Side-chain changes in a nanobody designed against the phosphocarrier protein HPr

The nanobody covered a patch of bacterial HPr formed by two helices and the adjoining strand and loops, where exposed hydrophobic side chains lay among polar and basic ones. All structures and binding outcomes came from a prediction model and its scoring of the interface, and none was measured experimentally.

HPr sequence: MVSQKITIKNPSGLHARPASILAQAAGKCSSNVIIVYGEKRIQVKSILNIMAAAIKCGTEVELQCTGETEEEDLKTLVTLIESGLGE

Starting nanobody: QVQLVETGGGLVQPGGSLRLSCTASGYTIGDYNMNWVRQAPGKGLEWLSGIFGGTDIPYYVDSVKGRFTISRDNAKNTLYLQMNSLQPDDTAVYFCAREGPSEDHEPEIYWGQGTQVTVSS

Backbone model:
Amino acid sequence: MVSQKITIKNPSGLHARPASILAQAAGKCSSNVIIVYGEKRIQVKSILNIMAAAIKCGTEVELQCTGETEEEDLKTLVTLIESGLGE
Amino acid sequence: QVQLVETGGGLVQPGGSLRLSCTASGYTIGDYNMNWVRQAPGKGLEWLSGIFGGTDIPYYVDSVKGRFTISRDNAKNTLYLQMNSLQPDDTAVYFCAREGPSEDHEPEIYWGQGTQVTVSS
């Protein structure tokens, strides 16, 4: 398992289209992908799980990847989140 | 055309159990992430549980973990939510939902009509 703390920078946070972009990218990963936010553990491959967490712009979360491609998947998803998730 | 129909709601006493069913048509239920969500009177939507498409791996919000069990029967194209140890604050309309890939990254969520669950003495 590899992990990195990352701040959500896009104005809408992890809602609607940004959530869908993140979930679809995670769905292409072989790794299991989790966001840890406080006591919540969020399955990033699920659009509804992401949106239910109500994560806003400016929130720091921990992105975790577990699997054979965990390092590449983490780097890919961090880059995507830092790019603003289409915003 | 995608349709979801929830059944199995009703009135139950505290500590009781209910099993909700969600029958899907227009697609194969095992191919998509499926979810249970509820709405209590005067409250917003609360996500409860999901099951990944292509697998039988379930996941839950902490408040229902150990009490609720999500499963599906691909032969019947039906999603289930077994609810045990029900308490009055579980009173809500329960919806099943299909999430899935949509074109151009817009979320495409299909909802059922909902089934009422009432937990009362």
């Amino acid at each position: 398992m590899v992990s990195q703390k990352i701040t959500i920078k896009n104005p809408s946070g992890l809602h609607a289209r940004p959530a869908s972009i993140l979930a679809q990218a995670a769905g292409k990963c072989s790794s299991n992908v989790i966001i840890v936010y406080g006591e919540k553990r969020i399955q990033v491959k699920s659009i509804l799980n992401i949106m239910a967490a109500a994560i806003k712009c400016g929130t720091e979360v921990e992105l975790q990847c577990t699997g054979e491609t965990e390092e590449e998947d983490l780097k890919t998803l961090v880059t995507l989140i830092e790019s603003g998730l289409g915003e | 055309q995608v349709q979801l129909v929830e059944t199995g709601g009703g009135l139950v006493q505290p500590g009781g159990s209910l099993r909700l069913s969600c029958t899907a048509s227009g697609y194969t239920i095992g191919d998509y992430n499926m979810n249970w969500v509820r709405q209590a009177p005067g409250k917003g939507l609360e996500w409860l549980s999901g099951i990944f498409g292509g697998t039988d791996i379930p996941y839950y919000v902490d408040s229902v973990k150990g009490r609720f069990t999500i499963s599906r029967d691909n032969a019947k194209n039906t999603l289930y939510l077994q609810m045990n140890s029900l308490q009055p604050d579980d009173t809500a309309v329960y919806f099943c939902a299909r999430e899935g890939p949509s074109e151009d990254h817009e979320p495409e969520i299909y909802w059922g009509q909902g089934t009422q669950v009432t937990v009362s003495s």

Target residues are marked HPr, and all others belong to the nanobody, numbered sequentially rather than by an antibody scheme. Each mutant was made from the template, the best design up to that point.

Mutant 1 had tyrosine in place of Phe52, leucine in place of Glu99 and glycine in place of Asp104. Phe52 in CDR2 had rested on HPr Gln43 and Lys45. In CDR3, Glu99 had hydrogen-bonded to HPr Ser46 and the backbone of HPr Ile47 and Leu48, and the Asp104 backbone to HPr Arg17. Binding was predicted to weaken greatly, and no reliable pose emerged. Leucine cannot form the glutamate's hydrogen bonds, which may have contributed.

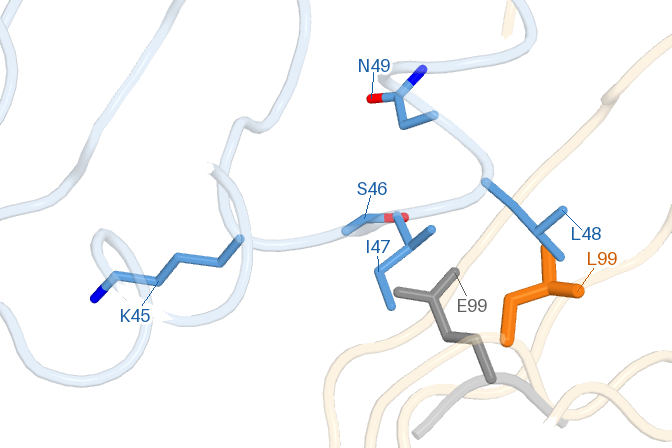
Leucine (orange, new) in place of Glu99 (gray, old), overlaid on the template pose beside HPr Ser46, Ile47 and Leu48 (blue). Throughout, dashed lines are the polar contacts of just the one model drawn; the description keeps to bonds found in a majority of the models.

Mutant 2 carried aspartate in place of Glu106, which had formed a salt bridge with HPr Arg17, and valine in place of Pro107, which had lain against HPr Ala16 and Ser20. It was far inferior by the score and could not be placed confidently. A shorter acid and loss of the rigid proline ring may together have unsettled CDR3.

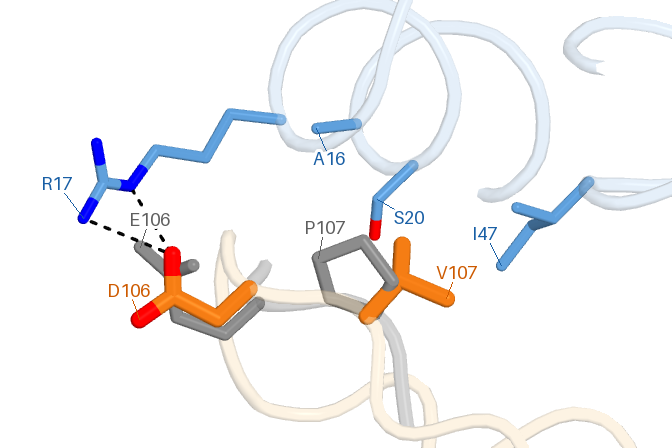
Aspartate and valine in place of Glu106 and Pro107, near HPr Ala16, Arg17 and Ser20.

Mutant 3 combined aspartate in place of Ser102, glycine in place of His105 and alanine in place of Pro107. Ser102 had grazed HPr Gln24. His105 had contacted HPr Arg17, Ile21 and Gln24, hydrogen-bonding to the last and, through its backbone, to HPr Ser20. Predicted binding weakened. Gly105 kept only the backbone bond, Ala107 made faint contact, and Asp104 lost its bond to HPr Arg17, suggesting a loop less well supported against the helix.

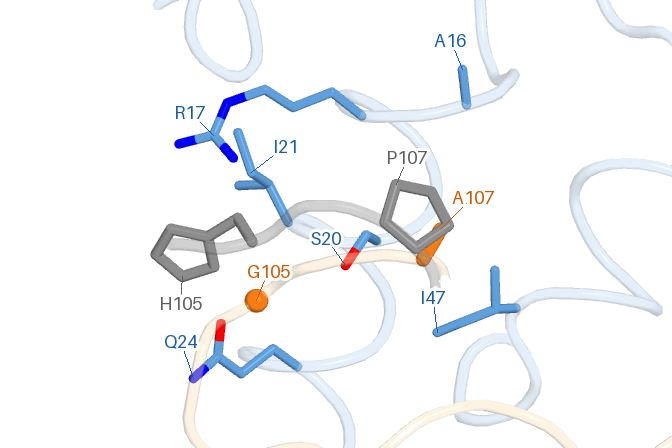
Glycine and alanine in place of His105 and Pro107, near HPr Arg17, Ser20 and Gln24.

Mutant 4 had aspartate in place of both Ser102, near HPr Gln24, and Glu106, the partner of HPr Arg17. It scored as inferior. The salt bridge survived and the Asp102 backbone bonded to HPr Gln24, but the Asp104 bond disappeared. The shorter acid at 106 may have reached the arginine only by shifting the loop.

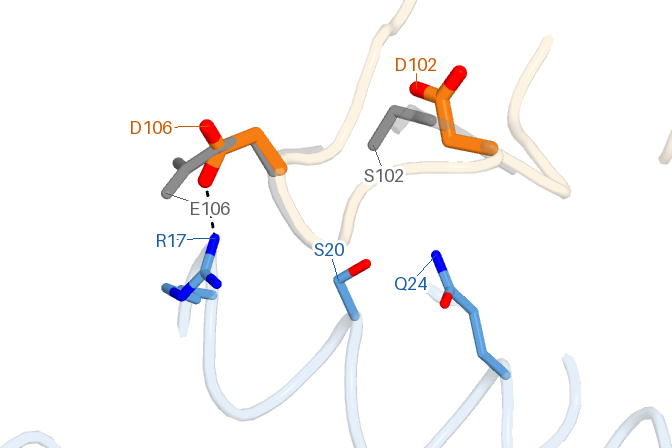
Aspartates in place of Ser102 and Glu106, with HPr Arg17 and Gln24.

Mutant 5 put tryptophan in place of Asn35, a CDR1 residue touching HPr Leu48, and glutamine in place of both Phe52 and Glu106. This was predicted to weaken binding, and the pose was uncertain. Crowding by tryptophan and loss of the charge facing HPr Arg17 were both plausible causes.

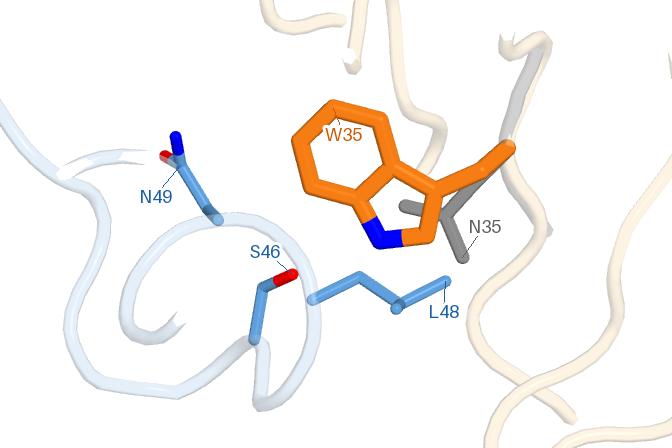
Tryptophan in place of Asn35, overlaid on the template pose near HPr Leu48.

Mutant 6 had aspartate in place of Ser102 and glycine in place of both His105 and Pro107, which had each met HPr Ser20. It was far inferior by the score, with no dependable pose. It differed from mutant 3 only by glycine rather than alanine at 107, so that position probably needed some bulk or backbone restraint.

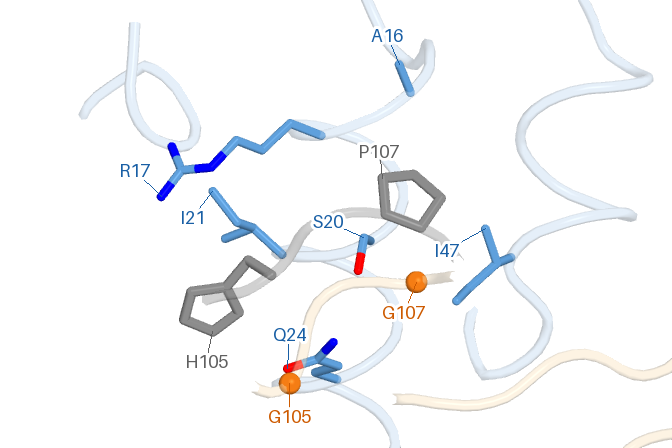
Glycines in place of His105 and Pro107, overlaid on the template pose near HPr Ala16, Ser20 and Gln24.

Mutant 7 joined aspartate in place of Ser102 and Glu106 with glycine in place of His105, all facing the helix bearing HPr Arg17 and Gln24. Binding was again predicted to weaken. Asp102 leaned on HPr Gln24 and Asp106 held the salt bridge, but these apparently did not offset the slight contact left at 105 and the missing Asp104 bond.

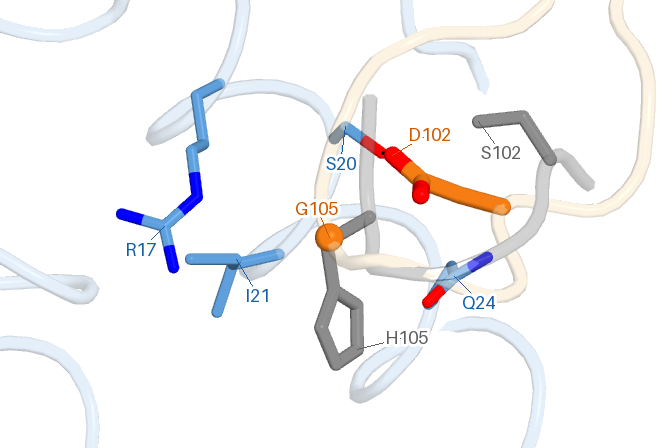
Aspartate and glycine in place of Ser102 and His105, near HPr Ser20 and Gln24.

Mutant 8 had serine in place of Gly53 and asparagine in place of Ile57, neither in steady contact, and phenylalanine in place of Pro101, which had brushed HPr Gln24. It was superior by the score and became the template. Phe101 settled against HPr Gln24 and Ile47, and Pro107 gained contact with HPr Ile47 and Met51. The two CDR2 residues stayed out of the interface, so fuller hydrophobic packing by CDR3 was the likeliest explanation, although no change was tested alone.

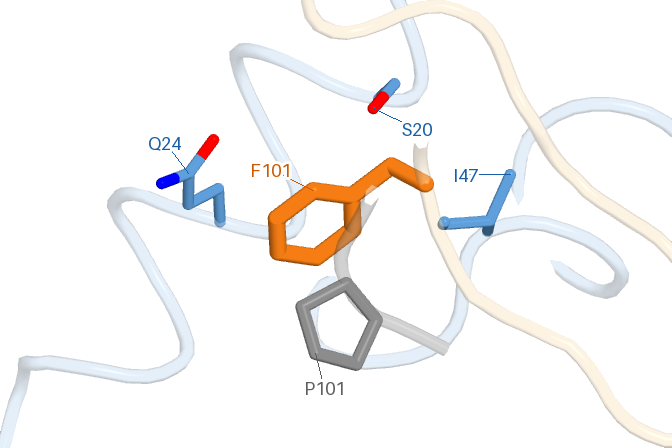
Phenylalanine in place of Pro101, with HPr Ser20, Gln24 and Ile47.

Mutant 9 carried histidine in place of Phe52, arginine in place of Glu99 and valine in place of Ile109. The old residues had covered HPr Lys45 through Leu48, with Ile109 on the leucine. Predicted binding fell sharply, leaving no trustworthy pose. A long, positive arginine probably suited the backbone amides that had engaged Glu99 poorly.

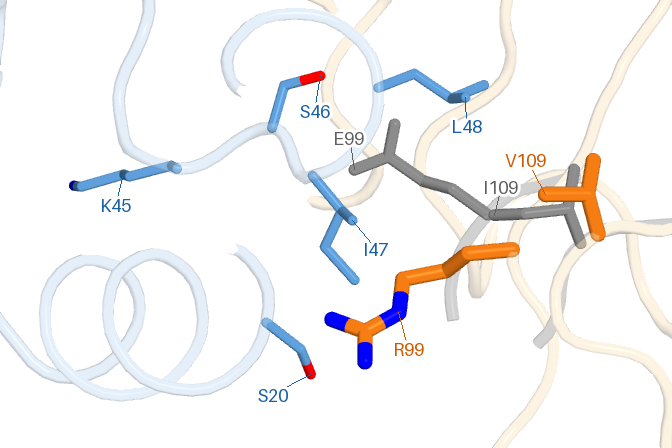
Arginine and valine in place of Glu99 and Ile109, overlaid on the template pose near HPr Ser46, Ile47 and Leu48.

Mutant 10 had leucine in place of Phe52, aspartate in place of Ser102 and glycine in place of His105. In this template Phe52 had touched HPr Lys45, Ser102 had lacked steady contact, and His105 had met HPr Ser20, Ile21 and Gln24. The changes were predicted to strengthen binding and were kept. Leu52 reached both HPr Gln43 and Lys45, Gly105 retained the backbone bond, and framework Trp47 regained contact with HPr Ala52. The same two CDR3 changes had appeared in inferior mutants, so context seemed to matter: here Phe101 was present, and Glu106 and Pro107 were both intact.

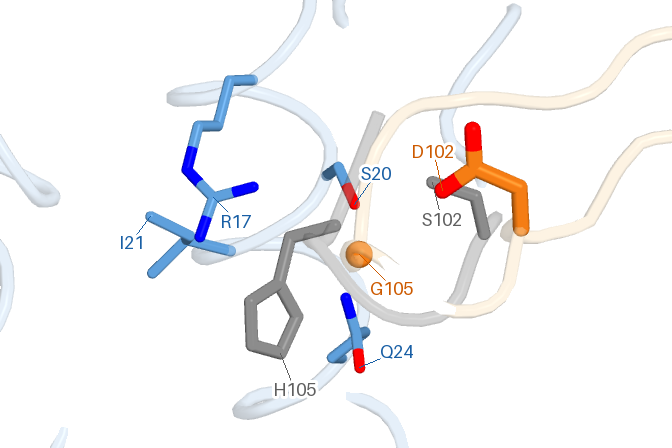
Aspartate and glycine in place of Ser102 and His105, beside HPr Ser20, Ile21 and Gln24.

Mutant 11 introduced aspartate in place of the noncontacting Gly30, proline in place of Glu106 and valine in place of Pro107. The latter pair had covered HPr Ala16, Arg17, Ser20 and Ile47. It ranked as inferior by the score. The salt bridge and the backbone bonds of Asp104 and Gly105 were lost, and Val107 only skimmed the surface, consistent with a distorted loop.

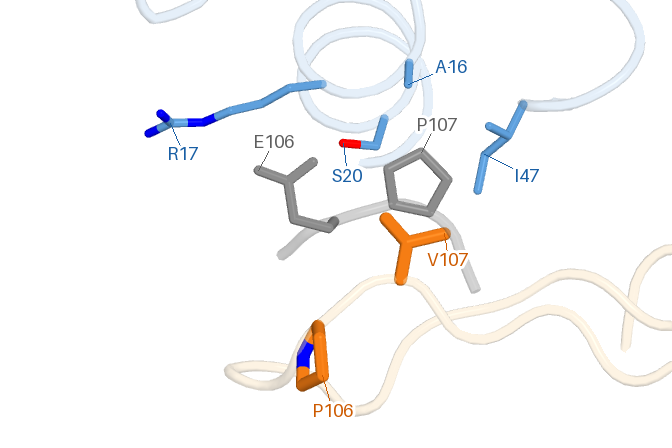
Proline and valine in place of Glu106 and Pro107, near HPr Arg17, Ser20 and Ile47.

Mutant 12 had aspartate in place of Asn33, arginine in place of Ala97 and leucine in place of Gly105. Asn33 had bonded to the backbone of HPr Lys45, Ala97 had grazed HPr Leu48, and Gly105 had bonded to HPr Ser20. Binding was predicted to weaken greatly. The nanobody took a different pose, with Asp33 meeting HPr Leu48 and Asn49, perhaps because the original could not accommodate the added bulk and charge.

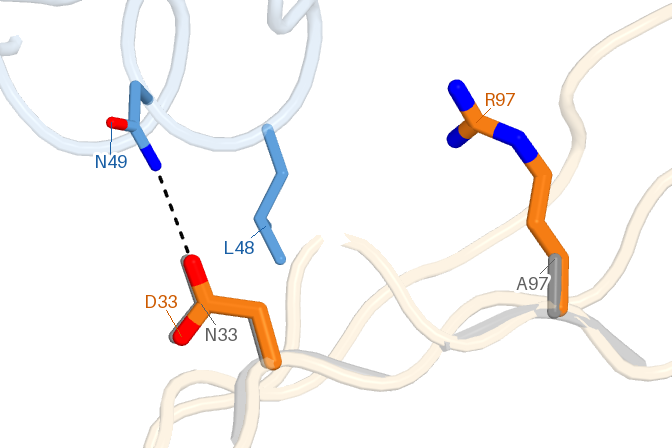
Aspartate and arginine in place of Asn33 and Ala97, with the template overlaid on the new pose near HPr Leu48 and Asn49.

Mutant 13 carried histidine in place of Tyr59 and methionine in place of Pro107. Tyr59 in CDR2 had lain across HPr Gln43, Ser46 and Asn49, hydrogen-bonding to the serine. Predicted binding weakened. His59 no longer reached that serine, Leu52 left HPr Gln43, and the Asp104 bond was lost. These losses apparently outweighed Met107 packing against HPr Ile47 and Met51 and a new Gly105 backbone bond to HPr Gln24.

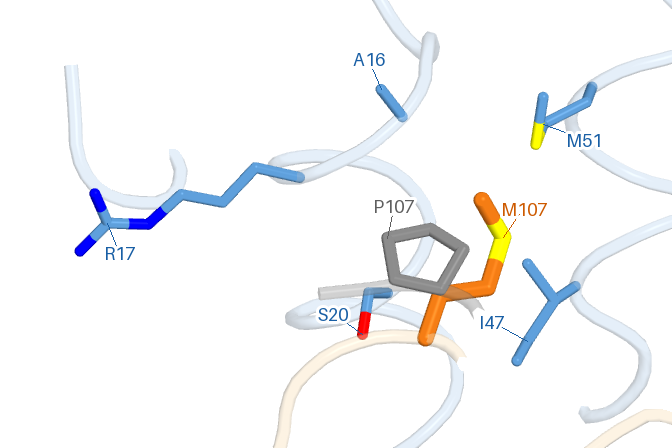
Methionine in place of Pro107, near HPr Ile47 and Met51.

Mutant 14 had threonine in place of Asn33, which had bonded to HPr Lys45, and tyrosine in place of Ile109, which had flanked HPr Leu48. It was far inferior by the score and gave no reliable pose. Threonine may have missed the hydrogen bond, or tyrosine may have been too large.

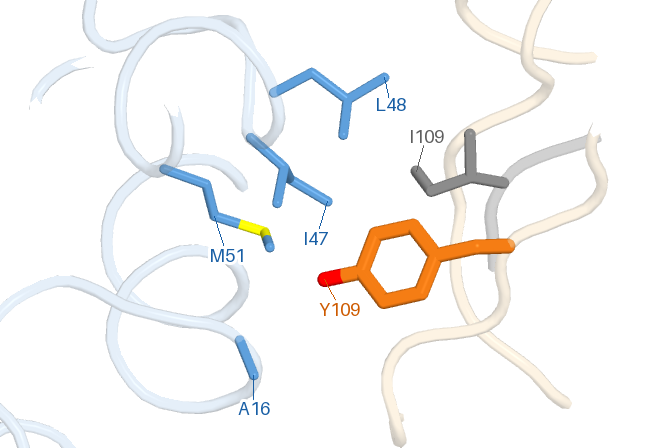
Tyrosine in place of Ile109, with HPr Ile47, Leu48 and Met51.

Mutant 15 combined aspartate in place of Glu99, methionine in place of Phe101 and isoleucine in place of Pro107, all previously touching HPr Ile47. Predicted binding weakened greatly. Asp99 kept the bond to HPr Ser46 but lost those to the target backbone, probably for lack of reach. Met101 and Ile107 still packed against HPr, yet Asp104 and Gly105 lost their backbone bonds, so the cause may have been shared.

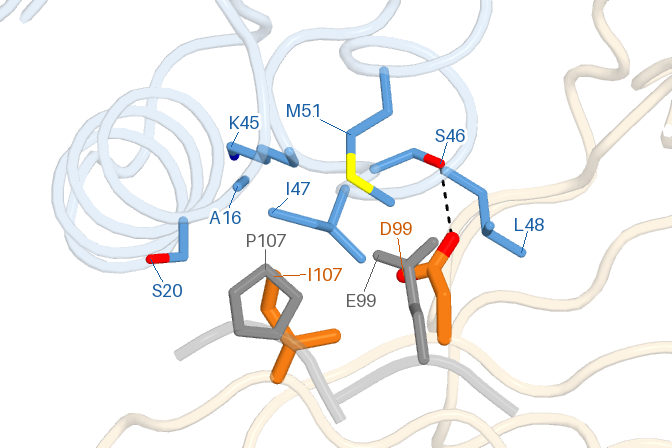
Aspartate and isoleucine in place of Glu99 and Pro107, near HPr Ser20, Ser46, Ile47 and Leu48.

Mutant 16 had valine in place of Leu52, which had touched HPr Gln43 and Lys45, and alanine in place of both hydrogen-bonding residues Glu99 and Gly105. It scored as far inferior, and its placement was unresolved. Removal of the carboxylate at 99 was a likely contributor.

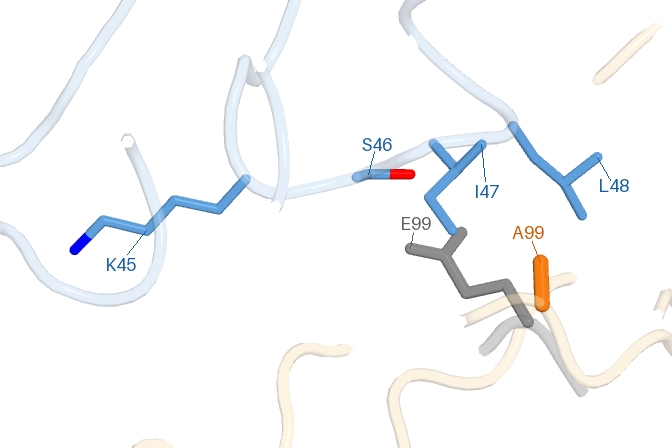
Alanine in place of Glu99, overlaid on the template pose beside HPr Ser46, Ile47 and Leu48.

Mutant 17 carried proline in place of Ser53 and isoleucine in place of Asn57, both outside the interface. Predicted binding was essentially unchanged, and the template was retained. Neither new residue made steady contact. This tolerance supported the inference that Phe101 had mattered most in mutant 8.

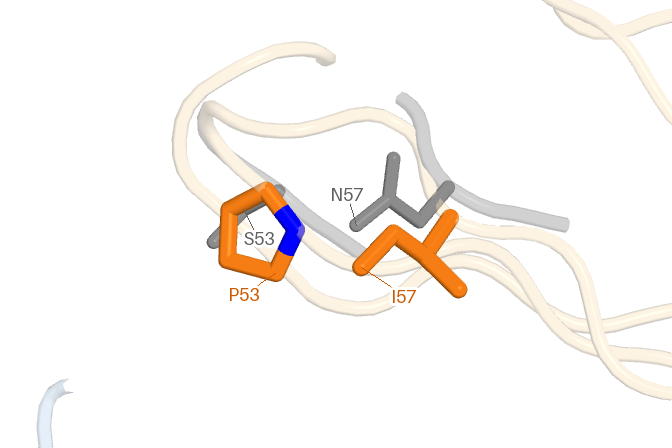
Proline and isoleucine in place of Ser53 and Asn57, with no HPr residue near enough to draw.

Mutant 18 had phenylalanine in place of Ile29 in CDR1 and alanine in place of Pro58 in CDR2, neither of which had steadily touched HPr. It was superior by the score, and both changes were kept. The new residues also lacked steady contacts, so the interface did not explain the gain.

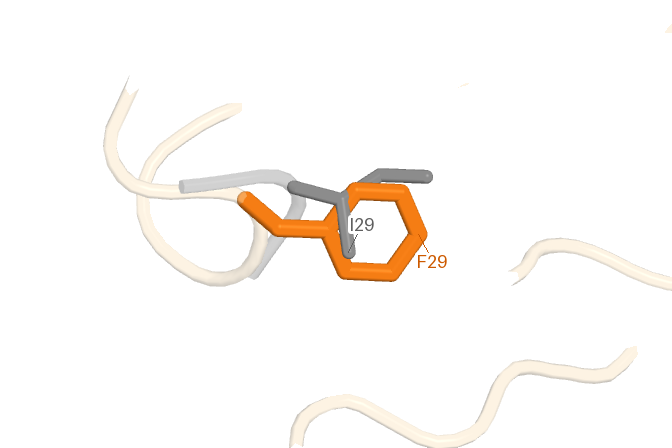
Phenylalanine in place of Ile29, with no HPr residue near enough to draw.

Mutant 18 was the best design overall, far superior to the start by the score and with a confidently predicted interface. It had acquired Phe29, Leu52, Ser53, Asn57, Ala58, Phe101, Asp102 and Gly105.

Final nanobody: QVQLVETGGGLVQPGGSLRLSCTASGYTFGDYNMNWVRQAPGKGLEWLSGILSGTDNAYYVDSVKGRFTISRDNAKNTLYLQMNSLQPDDTAVYFCAREGFDEDGEPEIYWGQGTQVTVSS

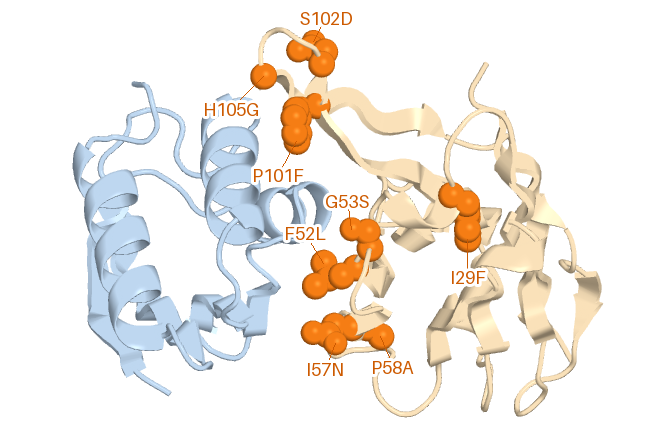
The final complex, with HPr pale blue, the nanobody pale orange and side chains that differ from the start as orange spheres.

The predictions favored a glutamate at 99, long enough to hydrogen-bond to both HPr Ser46 and the backbone of HPr Ile47 and Leu48. Around it, Asn35 and the hydrophobic Trp47 and Ile109 enclosed HPr Leu48, Asn33 and Tyr59 supplied hydrogen bonds, and Leu52 covered HPr Gln43 and Lys45. Along the other helix, the favored combination was an aromatic ring at 101 against HPr Gln24, glutamate at 106 paired with HPr Arg17, and proline at 107, with the backbones of 104 and 105 bonded to HPr Arg17 and Ser20.

The predictions disfavored every mutant that shortened, neutralized or reversed the acid at 99, or replaced Glu106 or Pro107, as well as those with bulkier residues beside HPr Leu48 or without Asn33 or Tyr59. Because the changes always came in groups, these preferences at single positions remained inferences.